The target is a putative quinol monooxygenase from Gammaproteobacteria, possibly a single domain of the full protein.

Target sequence: MSDVPYILLVNATVKPEYLTEVLEAAAVTLAHTLREPGCVAFHQTAYAQDPTHLCFFEYFASEAAHAEHMAQPYTQAFMTLLEGKLMSAPDMQRLTLAYAG

The starting design is a 77-residue minibinder: MSEKERIERAIKEAFEKYGKFYNEKEVKEIRENIKKLLEKGLSPKEFVKKLHEMADKDPAKSFFYGMAAGSVVREFN

The site spans a helical stretch of the target, including E63, M70, Q76 and M79, a loop carrying A89 and P90, and strands bearing Y6, L8, M92 and R94. Nothing has been measured in a lab: all structures and outcomes are computed. Each round edits the working design, the best binder so far, and is judged against it.

Problem 1. Any predicted binding penalty from K49→N with S62→H?

Solution. Yes, a large one, and no reliable pose emerges. Binder K49, in helix 3, only grazes target E63, while S62, in helix 4, rests against target M92 and hydrogen-bonds to its backbone. Histidine may be too bulky for that close approach, though either edit could be responsible.

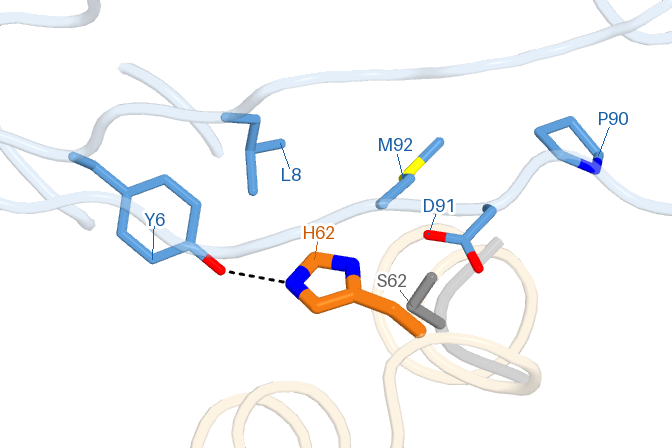
S62→H near target P90, D91 and M92, with the old side chain gray, the new one orange and target residues blue. Dashes in these pictures mark polar contacts in a single prediction; only those that persist from model to model count as bonds in the text.

Problem 2. Do Y22→L and R74→Q push the predicted affinity up or down?

Solution. Far down. The binder's loop residue Y22 lies against target A89, and R74, in helix 4, hydrogen-bonds to the backbone of target A71. The variant's placement is uncertain, but the shorter side chains may fall short of these partners.

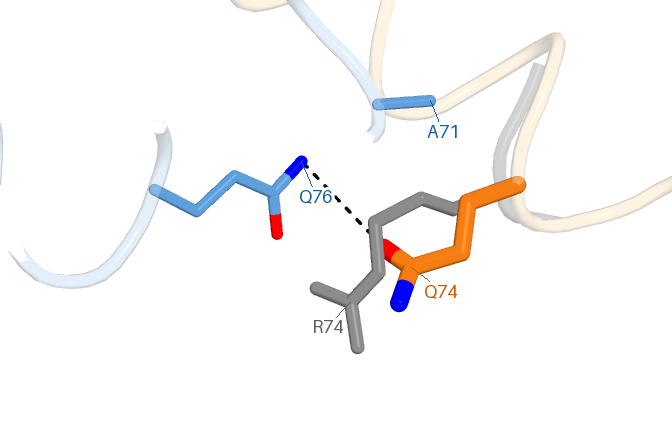
R74→Q beside target A71 and Q76.

Problem 3. Does S62→N with F63→L improve or worsen modelled binding?

Solution. It worsens it greatly, leaving no trustworthy pose. Binder F63, next to S62 in helix 4, covers target M79 and P90. Leucine offers this nonpolar patch less surface, and asparagine may not reproduce serine's hydrogen bond to the target backbone.

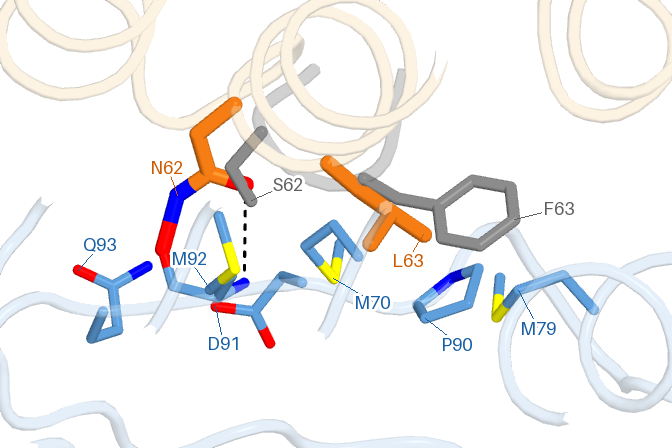
S62→N and F63→L near target M79, P90 and M92.

Problem 4. Is the variant with Y18→S and D56→Y expected to outperform the working design?

Solution. No, it underperforms badly and has no dependable placement. Binder Y18, in helix 1, leans on target M79, while D56, in helix 3, hydrogen-bonds to target Y6 and forms a salt bridge with target R94. Removing both a ring and a complementary charge plausibly weakens two separate anchors.

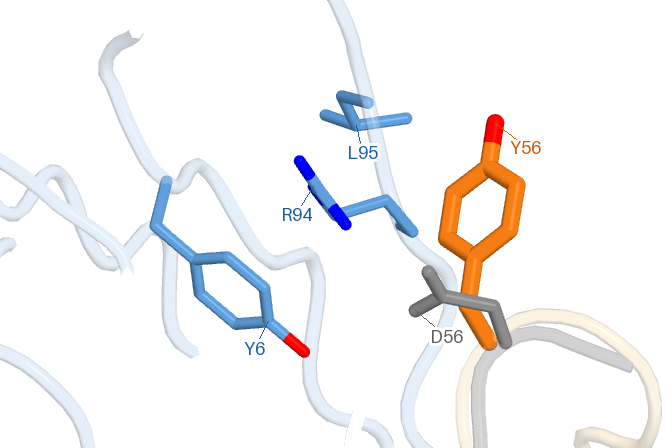
D56→Y near target Y6 and R94, with the variant laid onto the earlier pose.

Problem 5. Is predicted binding enhanced by F21→W with D56→M?

Solution. No, it is sharply diminished, and the pose becomes uncertain. Binder F21, in helix 1, nestles against target L82, E83 and A89, where tryptophan may be too large. Methionine at binder position 56 also cannot form a salt bridge with target R94.

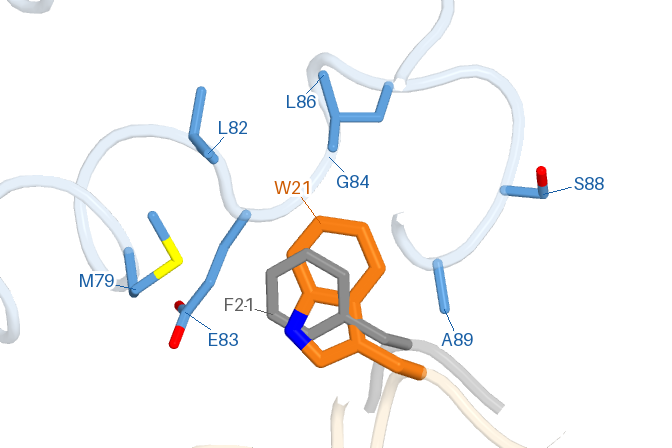
F21→W among target L82, E83 and A89.

Problem 6. State how K49→Q with F63→L alters the modelled interaction.

Solution. It is greatly diminished, with no credible pose. F63→L now appears in two losing pairs, which suggests that target M79 and P90 prefer the broad ring. However, both pairs carry another edit, here one that removes the binder's positive charge near target E63.

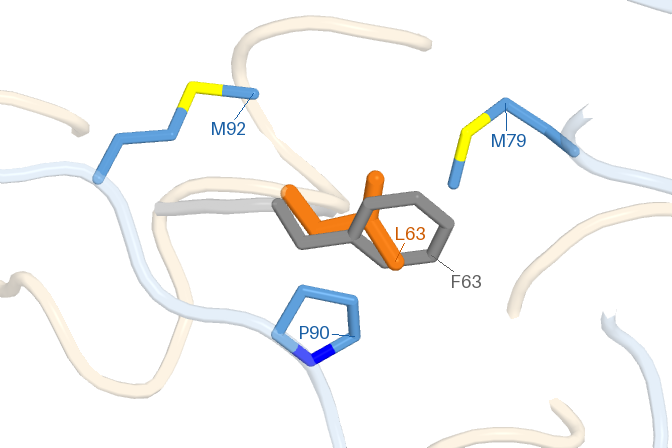
F63→L near target M79, P90 and M92.

Problem 7. Do Y22→R and F63→I carry a predicted binding penalty?

Solution. Yes, a heavy one, and the binder cannot be placed reliably. Like leucine, isoleucine is nonpolar but lacks a flat face to lay over target M79 and P90. Arginine, meanwhile, brings a charge where tyrosine meets the nonpolar target A89.

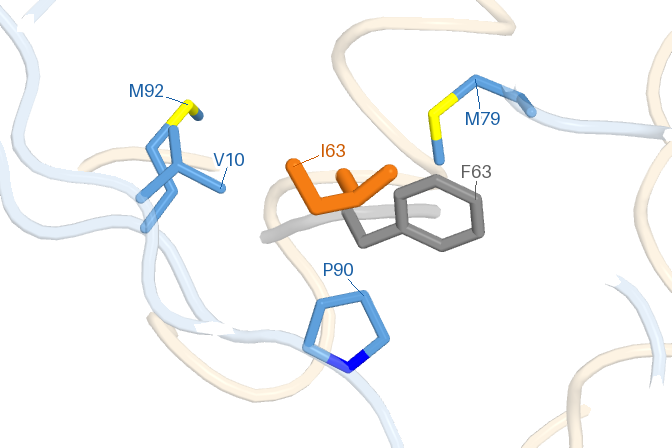
F63→I near target M79, P90 and M92.

Problem 8. Which way do H52→D and G66→D move the expected affinity?

Solution. Steeply down, without a dependable pose. Binder H52, in helix 3, hydrogen-bonds to target E63 and H66 and touches target Y6 and A67, so an aspartate there probably repels E63. Binder G66, in helix 4, just brushes target M70, and burying a charge nearby could also be costly.

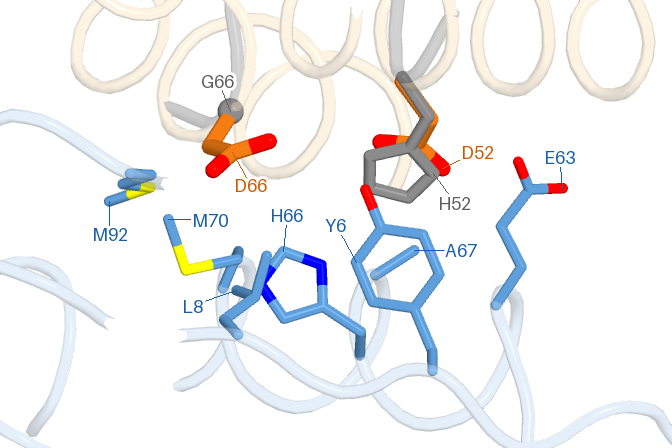
H52→D and G66→D near target E63, H66 and M70, with the variant laid onto the earlier pose.

Problem 9. Is V48→F with K49→R predicted to improve or worsen binding?

Solution. It worsens it, plainly though less severely than the earlier edits. These neighbours in the binder's helix 3 have only glancing contact with target A67 and E63, respectively. Arginine keeps the charge and the new pose is unreliable, so the contacts do not explain the loss.

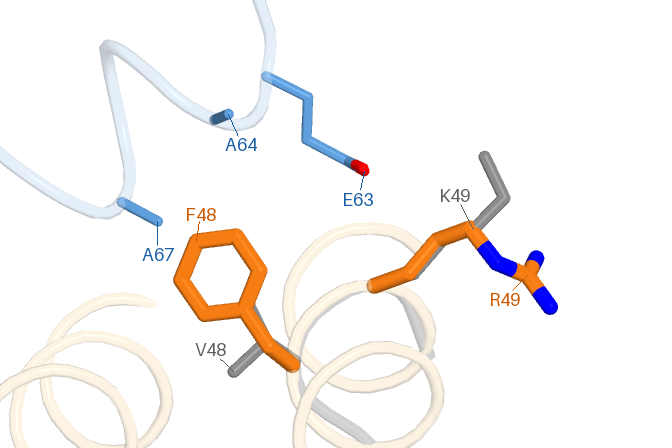
V48→F and K49→R near target E63 and A67, with the variant laid onto the earlier pose.

Problem 10. Is it correct that F21→Y with K49→Y outperforms the working design in predicted binding?

Solution. No, it falls far behind and finds no convincing pose. Tyrosine at binder position 21 adds just a hydroxyl, which may be hard to accommodate by target L82 and A89. The other edit removes the charge facing target E63.

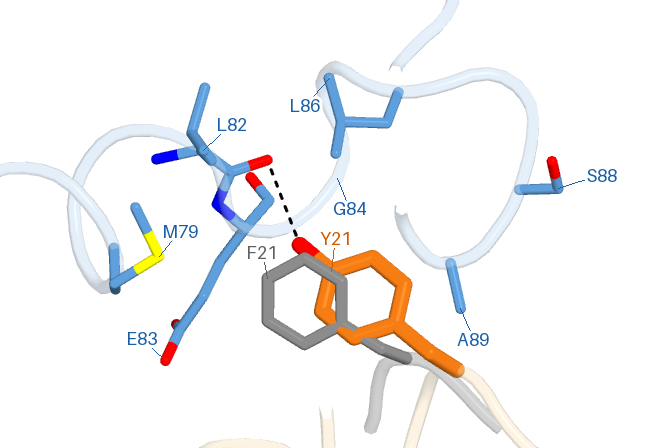
F21→Y among target L82, E83 and A89.

Problem 11. Do F21→Y and V48→M enhance modelled binding?

Solution. No, they diminish it greatly, and placement is again doubtful. A second loss with F21→Y adds to the suspicion about the hydroxyl, although the longer methionine could instead be crowding target A67.

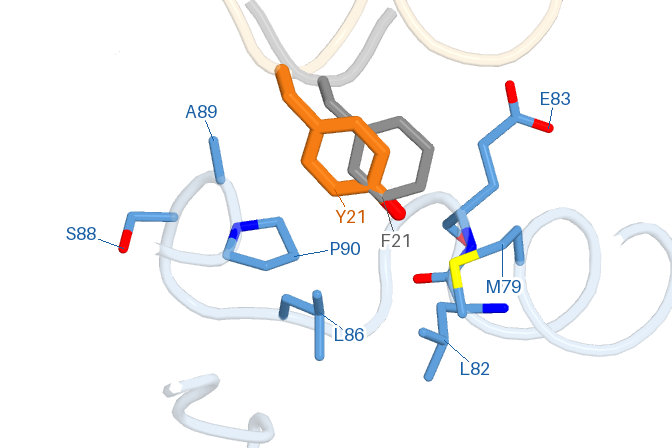
F21→Y near target M79, L82 and A89.

Problem 12. State how F21→E with S62→L changes the predicted interaction.

Solution. It is much diminished, with no reliable pose. Glutamate puts a negative charge on a largely nonpolar patch next to target E83, and leucine has no hydroxyl to offer the backbone of target M92. Either could account for the loss.

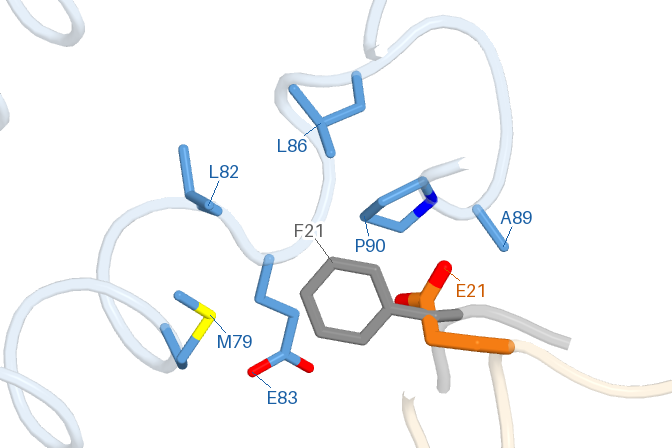
F21→E near target L82, E83 and A89.

Problem 13. Any predicted binding penalty from F21→M with I34→V?

Solution. None; it is a large bonus, and this variant becomes the working design. Binder M21 settles against target M79 and P90 instead of L82, E83 and A89. Binder position 34, in helix 2, has no steady target contact before or after.

The pose shifts: binder K17, Y18 and H52 gain packing against target Q76, M70 and R94, respectively. Binder K20 leaves target E83, and H52 loses its hydrogen bond to target H66 and its contact with A67. Flexible, nonpolar methionine may allow a better fit, or valine may adjust the binder's own packing; the credit cannot be divided.

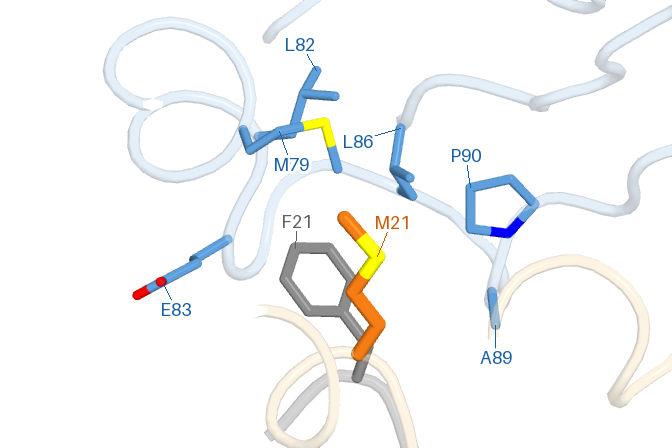
F21→M near target M79, L82, A89 and P90.

Problem 14. Do K49→R and G66→F push the expected affinity up or down?

Solution. Far down, and the pose is no longer dependable. In the working design, binder K49 has no steady target contact, and G66 only skims target Y6 and M92. Both replacements add bulk, but the contacts do not reveal what causes the loss.

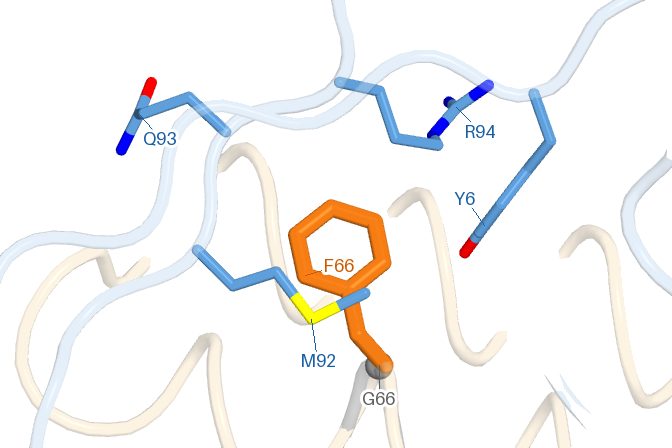
G66→F near target Y6 and M92, with the variant laid onto the earlier pose.

Problem 15. Does Y22→H with M67→Q improve or worsen modelled binding?

Solution. It worsens it greatly, leaving the placement unresolved. Binder M67, in helix 4, sits against target H66, M70 and M92, a methionine-rich surface that probably suits polar glutamine poorly. Histidine also offers target A89 a smaller ring than tyrosine does.

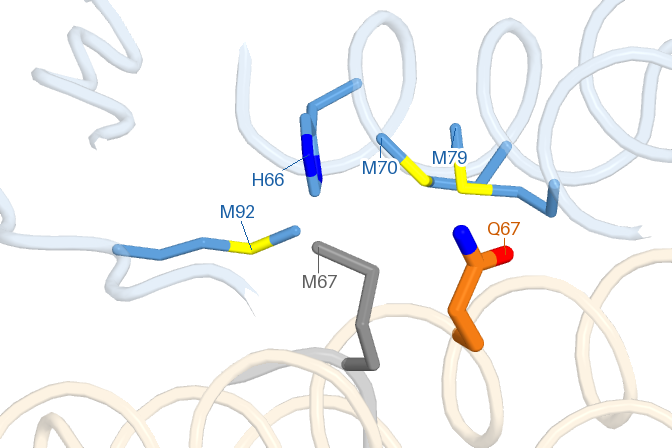
M67→Q among target H66, M70, M79 and M92.

Problem 16. Is the variant with M21→F and G66→F expected to outperform the working design?

Solution. Yes, plainly, and both edits are carried forward alongside V34. Restored binder F21 leaves target M79 and P90 and returns to L82, E83 and A89. Binder F66 lies against target Y6, L8, H66 and M92, apparently filling space that glycine leaves empty.

As the pose shifts, binder K49 forms a salt bridge with target E63, K20 regains target E83, and K17 trades packing for a hydrogen bond to target Q76. Binder Y18 loses target M70, and H52 loses target Y6. Since G66→F also appears in the losing round 14, its value may depend on having F21, K49 or both.

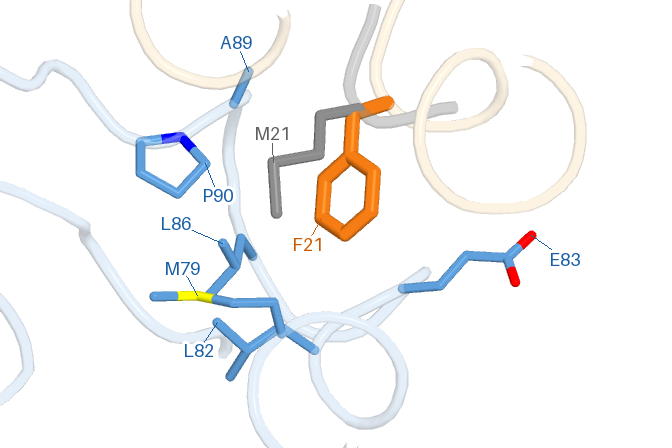
M21→F near target L82, E83 and A89.

Problem 17. Is predicted binding enhanced by P59→Y with G70→E?

Solution. No, it is greatly diminished. The binder's loop residue P59 touches target Q93; tyrosine keeps that contact and adds packing and a hydrogen bond to target D91. In helix 4, binder G70 only brushes target A67, M70, A71 and Q76, whereas glutamate hydrogen-bonds to target Y6 and H66 but comes close to the like-charged E63.

The pose shifts, and binder Y18 and F21 pick up nonpolar contacts. However, binder K49 loses its salt bridge, K17 its hydrogen bond to target Q76, and F21 its contact with target E83. Repulsion and these losses probably outweigh the new bonds.

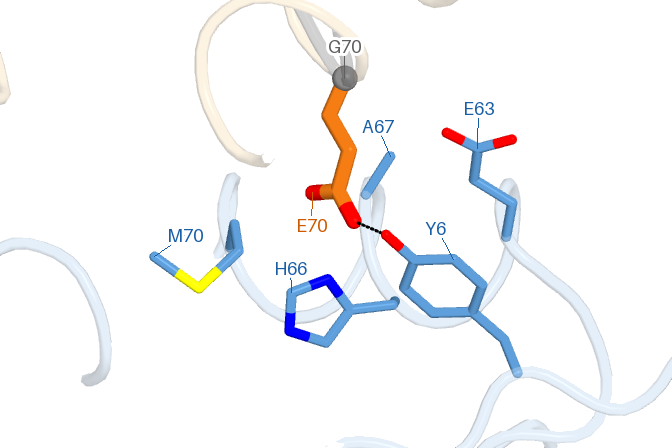
G70→E near target Y6, E63 and H66, with the old binder laid onto the new pose.

The best design overall comes from round 16. It differs from the start only by I34→V and G66→F, and has a confidently modelled interface and far better predicted binding.

Final sequence: MSEKERIERAIKEAFEKYGKFYNEKEVKEIRENVKKLLEKGLSPKEFVKKLHEMADKDPAKSFFYFMAAGSVVREFN

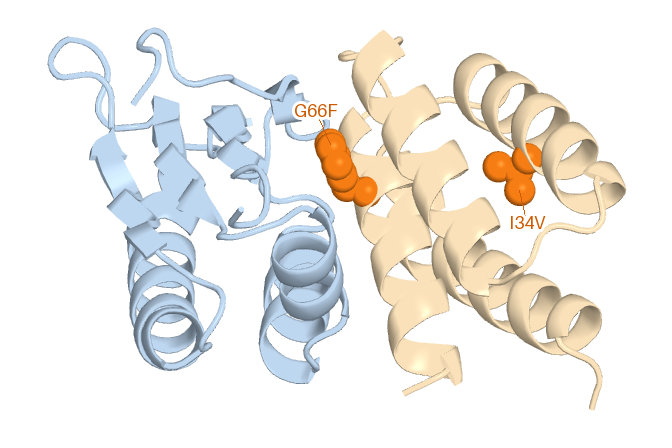
The final complex, with the target pale blue, the binder pale orange and side chains that differ from the start as orange spheres.

The predictions favor a binder that covers this target's nonpolar surface with rings and methionine. Binder F63, M67 and Y18 gather around target M79, F66 reaches target Y6, L8 and M92, and F21 and Y22 cover the region around target A89. Position 21 seems to want phenylalanine or methionine, and V34 appears in both improved designs without a steady target contact.

Around this core, the favored polar pairings are binder D56 with target R94, K49 and H52 with target E63, K17 and Y18 with target Q76, and a small S62 with the backbone of target M92. The predictions argue against acids near target E63 or E83, polar groups at binder positions 21 and 67, larger residues at 62, and giving up the rings at 18 and 63 or the tyrosine at 22. Because every round pairs two edits, these preferences for individual positions remain inferences.